# An antibody Fv against an IS30-like helix-turn-helix domain

The starting design was an antibody Fv modelled against a transposase IS30-like HTH domain-containing protein from Oscillospiraceae, with both chains on the target. All structures and binding effects here were computed, and none was measured.

Target: MAKHMTQDDRKVLEARYNAGQSVAGIARAMSFNYSTIYKELKRGDTGKMDANGRAGYSAELGQKRLYNAKQRLRYRADCPEE

Starting Fv: VH: QVQLQESGAELVRPGASVKLSCKASGYNFTTSDMNWVKQRPGQGLEWIGNIIAQDGITNYNQKFKDKATLTVDKSSNTAYIQLSSPTSEDSAVYYCTRMDRGPMYWGQGTTLTVSA VL: DIQLTQSPALMSASPGEKVTMTCSASSSVDSIYWYQQKPRSSPKPWIYLTSNLASGVPARFSGSGSGTSYSLTISSMEAEDAATYYCQQHDVSTSTFGGGTKLELK

Backbone model:
Amino acid sequence: MAKHMTQDDRKVLEARYNAGQSVAGIARAMSFNYSTIYKELKRGDTGKMDANGRAGYSAELGQKRLYNAKQRLRYRADCPEE
Amino acid sequence: QVQLQESGAELVRPGASVKLSCKASGYNFTTSDMNWVKQRPGQGLEWIGNIIAQDGITNYNQKFKDKATLTVDKSSNTAYIQLSSPTSEDSAVYYCTRMDRGPMYWGQGTTLTVSA
Amino acid sequence: DIQLTQSPALMSASPGEKVTMTCSASSSVDSIYWYQQKPRSSPKPWIYLTSNLASGVPARFSGSGSGTSYSLTISSMEAEDAATYYCQQHDVSTSTFGGGTKLELK
């Protein structure tokens, strides 16, 4: 499924991930491909371990990093020959 | 360090149910899933299915739905695959694999031989 | 039910040659994972999320692609790269593997 995550989806992902759910379980519950969840967890990686013994995730950080990446693409698209 | 220790090689007669095990260590067992993969001699990899360790929910490749039963024992961090009514076609190496925030990490494999 | 077709099934390369192998999906996938397997050994993670090298994988390897077409490239063949390579996808609940590309040293 080629489904894009909204910010509300990121908040749901954060809640499920903090509750200790597996990536496969979250993907199934939210109807996202495993790789989509994995990419988002990498994007919002806090750099710290969470209470479940895995790398922490922040929906706010995921949204911020996605926004910054999109601004870079729009800036380059406005430049001819780039 | 993540480790997946699979049970030893098995030799069984056709029809005799067999249960293979995979003991996990070095990570939080309940936050990941365990996959099982079949490889016949000289052949490619076939995904059998997975089990979500937290709640025991399974997903199967349709080809294996009537052949394999996946279970977990959270108290011992062990995943199991039970093969019903084995035939020579079930002779293969069976791998357990962990997938959590990444690619599959593989156990050493268990060779199952079903001799007529 | 997504099928992955790897091409070629068998190939050879001399040391120093550029090697490219492909993984084609029957419908669009989000990303591809690659595994290297040598005889009598378990597969090893090689490339994840299409283009990221797993730990310990030499920089001569790269991965690329999108949609239904993906590839693994070795910029300069080394003897130790002789192995079978499998691609994998994981959708919402199920996973599939390609049939493998066996790479031999010429």

Numbering is sequential along each chain. Binder residues and edits are marked VH or VL, and unmarked residues are the target's.

CDR-H1 lay against G20, N52 and R54, CDR-H2 met the helix carrying G25 and R28, and CDR-H3 reached Y34, Y38 and L41. The VL loops covered N33 through K39. Each mutant was compared with the template, meaning the best design up to that point.

## CDR-H3 and the VL framework

The first mutant combined VH N50R, VH D100G and VL Y48L. VH N50 had grazed A24, VH D100 had bonded to Y34 through its backbone and paired with R54, and VL Y48 had packed on Y38. The predicted interface was far worse than the template's. No reliable pose emerged, so lost charge pairing and aromatic packing were only possible causes.

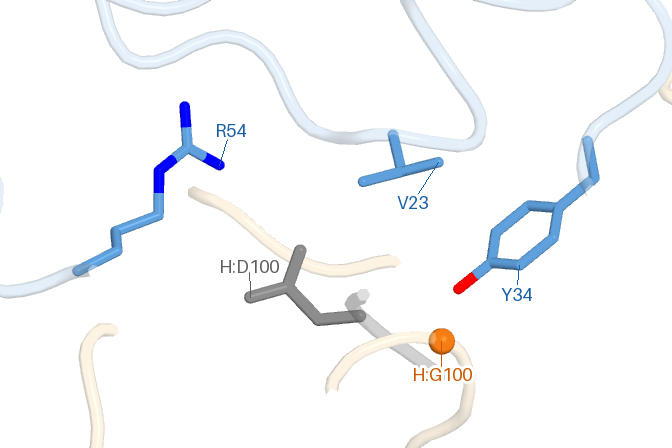
VH D100G laid onto the earlier pose near V23, Y34 and R54, with the old side chain gray, the new one orange and target residues blue. Here and below, any dashes link polar atoms that lie close in one sampled model; the text counts only contacts that most of the models share.

VH D100F and VL Y48H changed the same partners of R54 and Y38. Swapped into the template, they were predicted to impair binding severely. Placement was again uncertain, and because both mutants altered both positions, neither could be singled out.

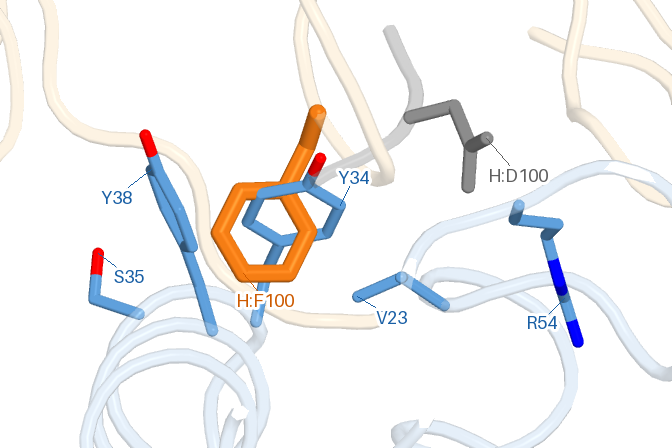
VH D100F laid onto the earlier pose near Y34, Y38 and R54.

## CDR-H1, CDR-H2 and their neighbours

Consider VH T31F, VH I52D and VL H90N, whose old residues had touched G20, N52 and R54, then G25, then Y34, respectively. Together they improved predicted binding and became the template. VH F31 kept that packing and added a backbone hydrogen bond to V23, while VL N90 stayed on Y34. VH D52 bonded to S22 and the G25 backbone and formed a salt bridge with R28, so a carboxylate plausibly suited this polar spot better than isoleucine. Nearby, VH Q54 gained backbone partners at G20 and S22, although VH D100 lost its bonds.

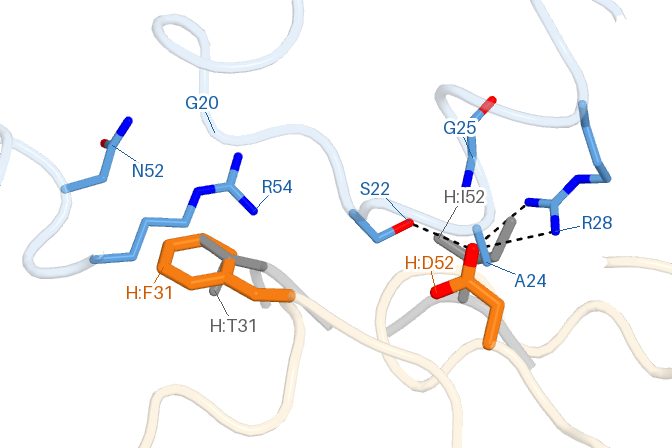
VH T31F and VH I52D with G20, S22, G25, R28, N52 and R54.

Next came VH T30H, beside S22, VH I57E, on R28, and VH R101W, whose arginine had lain along Y38 and L41 and paired with D45. The modelled interface fell far below the template's. The first two positions kept their contacts, with no salt bridge from the glutamate. Tryptophan packed broadly but could not pair with D45, a possible cost.

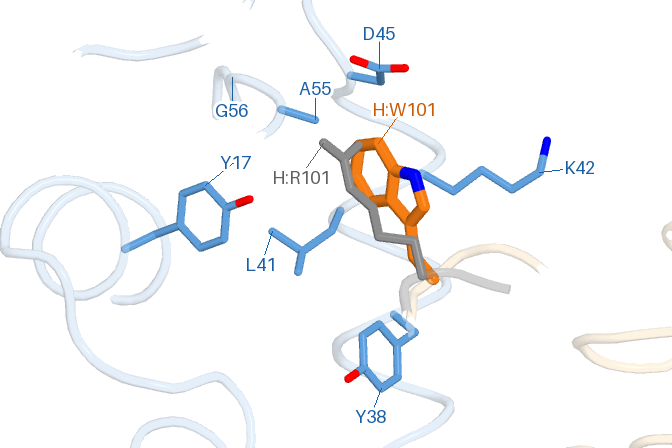
VH R101W with Y38, L41, K42 and D45.

VH I57V shortened a side chain resting on R28, while VH M104P and VL T50E changed residues without steady target contact. Added to the template, they boosted predicted binding and were all carried forward. Valine still packed on R28 and proline stayed clear of the target. VL E50 gained a salt bridge with K39, the most visible explanation, though it was never tested alone.

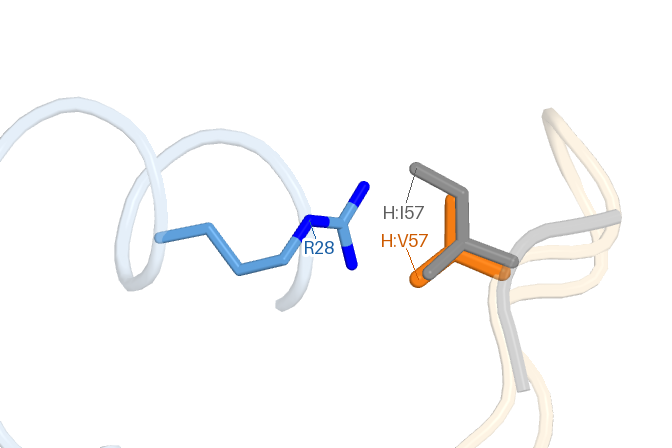
VH I57V beside R28.

Take VH F31I, at the ring against G20, N52 and R54, with VL D91V, at a residue skirting N33 and Y34. Predicted binding was about unchanged, and the template stayed. Isoleucine kept only R54, but valine packed on N33 and VH R101 paired with D45, so gains may have offset losses.

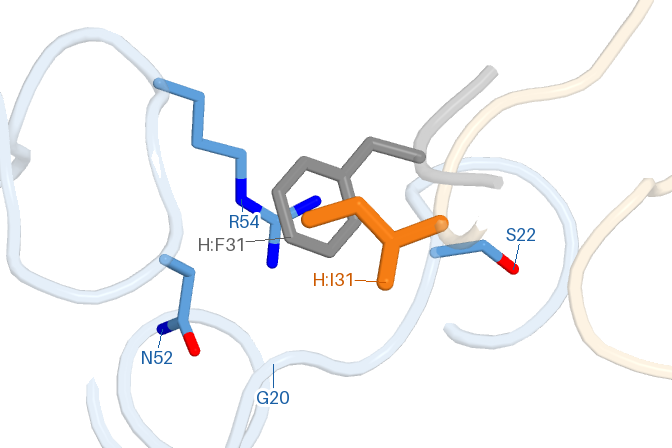
VH F31I with G20, S22, N52 and R54.

VH D52G removed the carboxylate linking S22, G25 and R28. It came with VH M99Q, at a Y38 contact, and VL S31L, at the edge of S35 and K39. The computed interface was much poorer than the template's. Glycine hardly reached R28 and glutamine left Y38. Leucine packed on Y34 and S35, and VH D33 picked up R28, but apparently neither made up for the lost bonds.

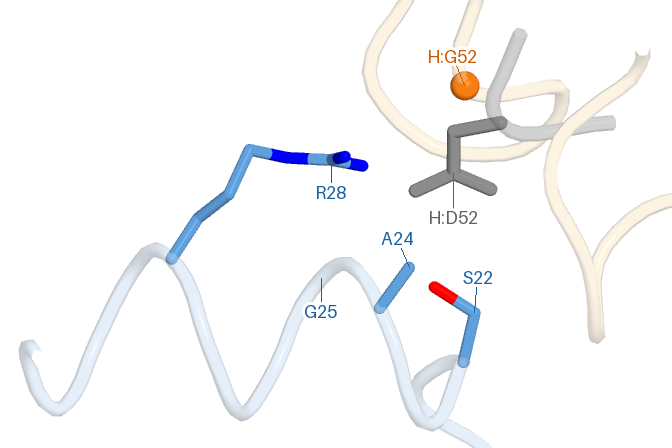
VH D52G with S22, A24, G25 and R28.

VH D52L replaced the same aspartate, alongside VH V57I, on R28, and VH R101Y, where arginine had bonded to Y17 and packed on Y38, L41 and K42. In the template, these edits sharply weakened predicted binding. Leucine packed on S22 and A24 without polar bonds, isoleucine slipped away from R28, and tyrosine traded Y17 for D45. Packing seemed a poor substitute for the aspartate's network.

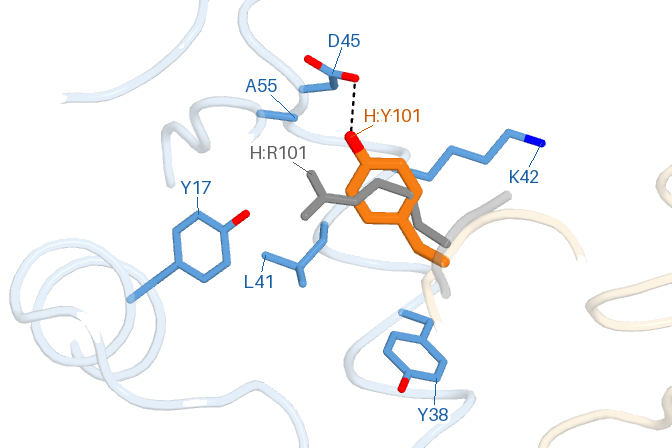
VH R101Y with Y17, Y38, L41, K42 and D45.

Consider VH F31Y, on the G20, N52 and R54 patch, with VL D91K, near N33 and Y34, and VL V92I, on R28 and F32 through Y34. This mutant was expected to bind less well. Tyrosine kept the ring's contacts and added a bond to the N52 backbone, lysine remained marginal, and isoleucine shifted toward S31. The contacts did not explain the drop.

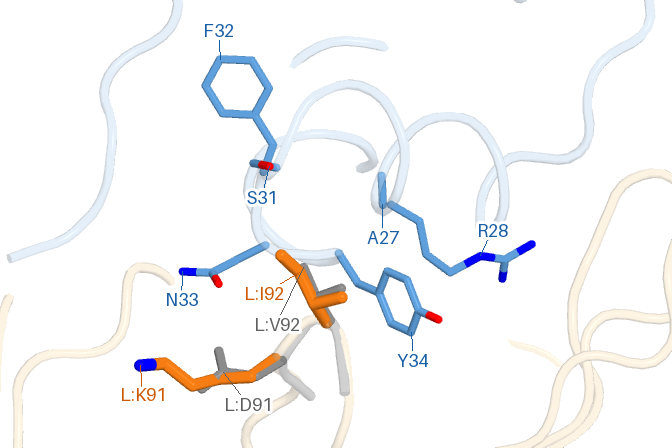
VL V92I and VL D91K with R28, S31, F32, N33 and Y34.

VH F31A took the ring off that patch, and VH D55G removed a salt bridge partner of R28. The predicted interface was far worse than the template's. Alanine kept V23 and R54 but lost G20 and N52, and glycine made no steady contact. Since isoleucine had shed that packing in a neutral mutant, the missing acid may have mattered considerably.

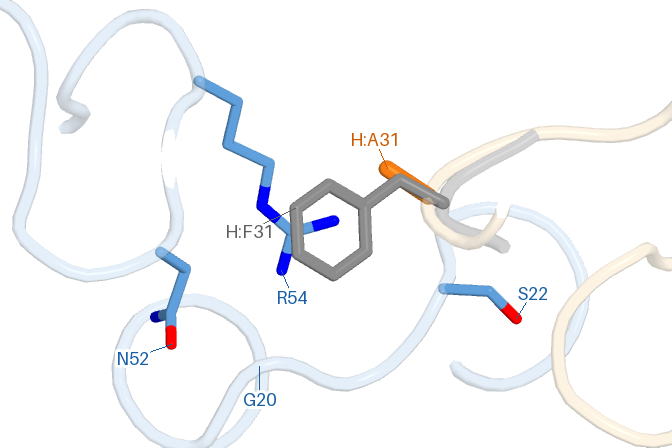
VH F31A with G20, S22, N52 and R54.

## Around the target's Y34 to K42 helix

The next mutant carried VH Q54N, at the bonds to the G20 and S22 backbone, VH R101K, at Y17 and this helix, and VL V92T, on R28 and F32 through Y34. These edits left predicted binding about level and were not kept. Asparagine and threonine lost most contact, while lysine held Y38, L41 and K42. VL D91 gained bonds to Y34 and S35, perhaps compensating.

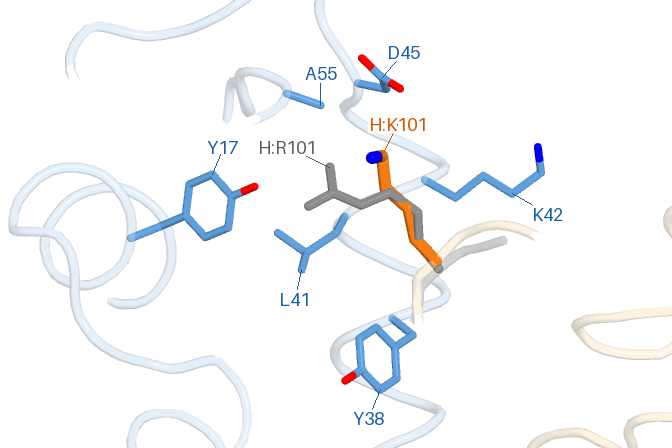
VH R101K with Y17, Y38, L41, K42 and D45.

Now take VH F31S with VH R101Y, replacing the ring on G20, N52 and R54 and the arginine bonded to Y17. Predicted binding worsened. Serine held only R54, and tyrosine again bonded to D45 instead of Y17. Either the reduced packing or the lost positive charge could have been responsible.

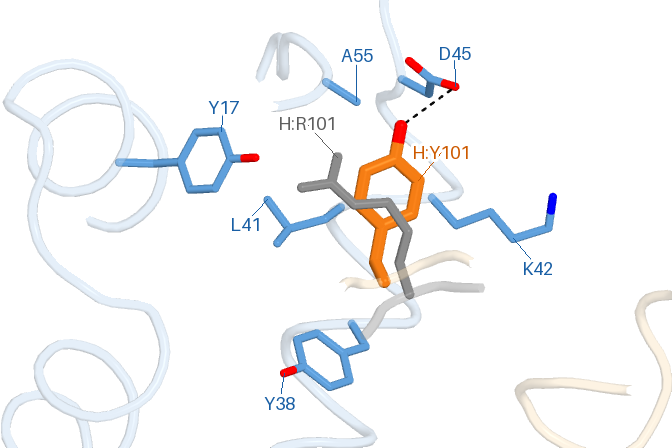
VH R101Y with Y17, Y38, L41, K42 and D45.

VH F31D put an acid on the same patch, while VH D100L and VL D91L replaced acids lightly touching Y38 and the N33 and Y34 pair, respectively. The computed interface was far inferior to the template's, with no dependable pose. Crowding a charge into a packing site might have been costly, but there were no contacts to check.

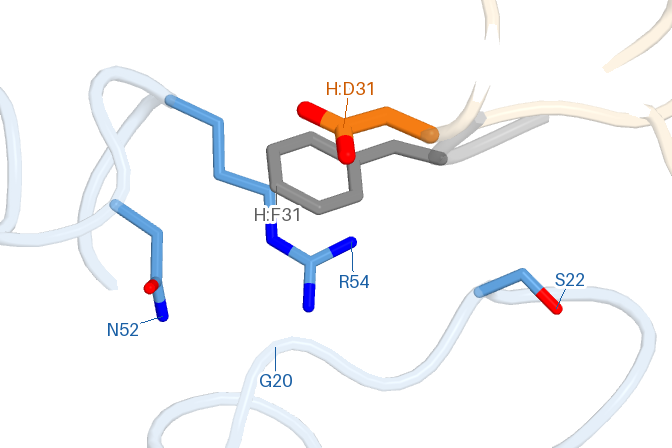
VH F31D laid onto the earlier pose near G20, S22, N52 and R54.

VH V57E altered an R28 contact, VL S27M a residue away from the target, and VL N90F a Y34 contact. Swapped in, they greatly impaired predicted binding. All three kept their contact patterns, leaving the cause unclear. Glutamate again formed no salt bridge with R28, a reminder that opposite charges also need suitable geometry.

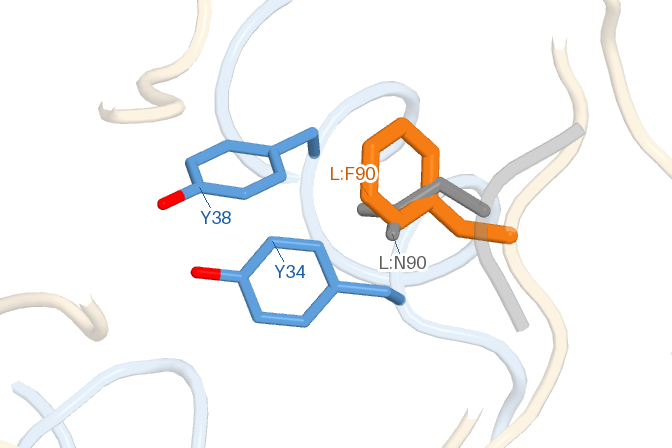
VL N90F with Y34 and Y38.

Consider VH D100V and VL N52Q, at residues brushing Y38 and K42 respectively, with VH R101I, at the Y17 bond and helix packing. The prediction was weaker binding. Valine stayed marginal and glutamine packed on K42. Isoleucine preserved the helix packing without the bond or charge, suggesting that this site wanted more than hydrophobic bulk.

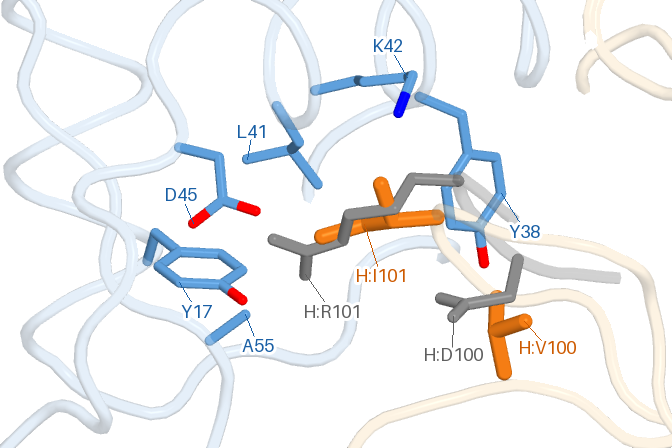
VH R101I and VH D100V with Y17, Y38, L41 and K42.

VH D55H replaced a partner of R28, and VL D30T an aspartate bonded to N33, T36 and K39. The predicted interface was much worse than the template's. The Fv took a different pose, with histidine at Y34 and Y38 and threonine at L61, K64 and R65. One or both acids had probably helped fix its orientation.

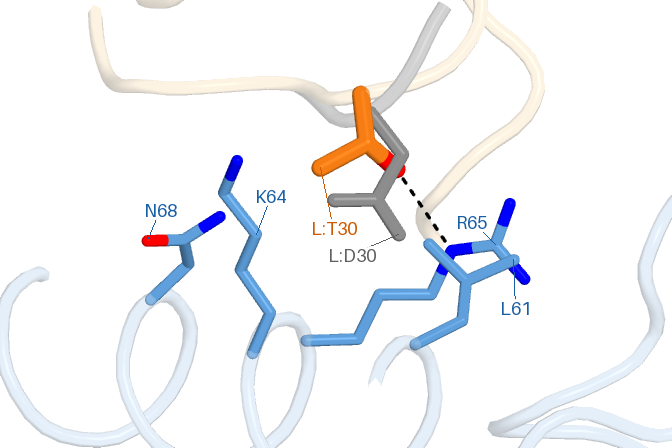
VL D30T, with the old binder laid onto the new pose, near L61, K64 and R65.

VL E50Y changed the residue paired with K39, and VL D91M the one bordering N33 and Y34. Introduced into the template, they cut predicted binding steeply. Neither new side chain held a steady contact. The lost salt bridge was a likely contributor, consistent with the earlier gain when that glutamate arrived.

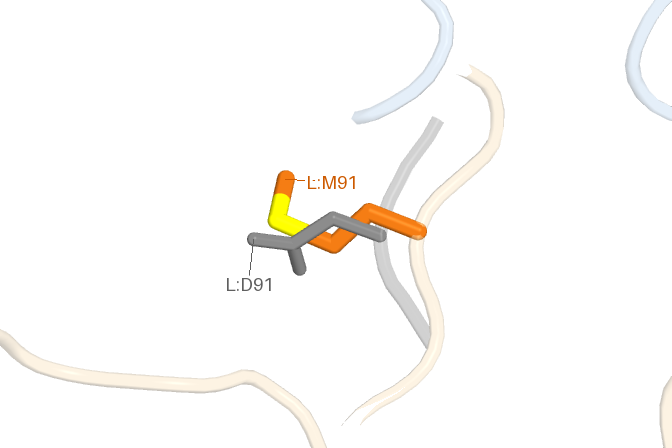
VL D91M, with the old binder laid onto the new pose and no target residue close enough to draw.

Take VH D33L, whose aspartate had packed on A24 and Y34 and bonded to the latter, with VL V92T, at the valine on R28 and F32 through Y34. The pair improved predicted binding and became the template. Leucine kept the packing without the hydrogen bond, and threonine only skimmed N33 and Y34. Burying leucine between an alanine and an aromatic ring plausibly cost less than burying a charge, though the two edits were not separated.

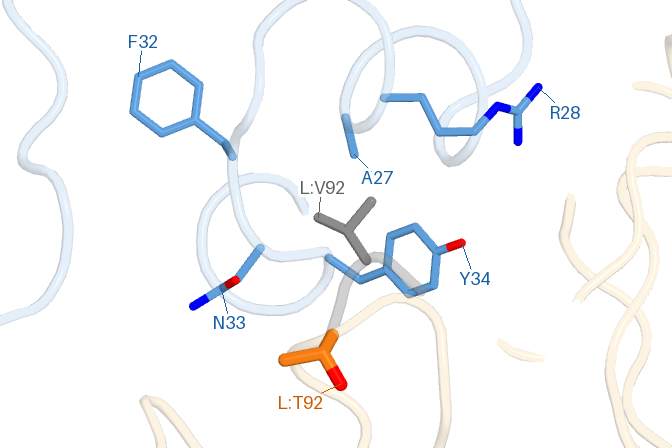
VL V92T with R28, F32, N33 and Y34.

## What this target wants from a binder

That last mutant was the best overall, with a confidently modelled interface and far better predicted binding than the start. It carried VH T31F, D33L, I52D, I57V and M104P, plus VL T50E, H90N and V92T.

Final Fv: VH: QVQLQESGAELVRPGASVKLSCKASGYNFTFSLMNWVKQRPGQGLEWIGNIDAQDGVTNYNQKFKDKATLTVDKSSNTAYIQLSSPTSEDSAVYYCTRMDRGPPYWGQGTTLTVSA VL: DIQLTQSPALMSASPGEKVTMTCSASSSVDSIYWYQQKPRSSPKPWIYLESNLASGVPARFSGSGSGTSYSLTISSMEAEDAATYYCQQNDTSTSTFGGGTKLELK

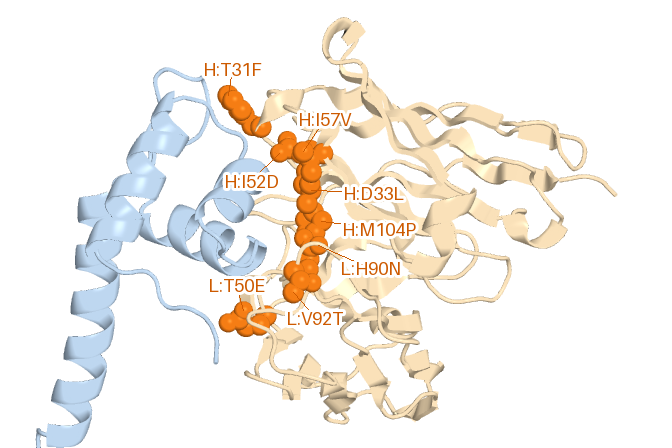
The final complex, with the target pale blue, the binder pale orange and side chains changed from the start as orange spheres.

The predictions favored acids placed to bond with the target's basic and polar groups: VH D52 and VH D55 at R28, VL E50 at K39, and VL D30 at N33 and T36. Between them, they favored nonpolar packing from VH L33 on A24 and Y34, VH V57 on R28, and VH F31 on G20, N52 and R54, where isoleucine also seemed tolerable. VH 101 appeared to suit a long positive side chain lying along Y38, L41 and K42, either arginine or lysine.

Mutants fared worse in the predictions when they removed those four acids, put small residues or tyrosine at VH 31, placed glutamate at VH 57, or made VH 101 aromatic or aliphatic. Changing VH D100 and VL Y48 together also looked risky. Every mutant held several edits, so these preferences remain inferences from combinations.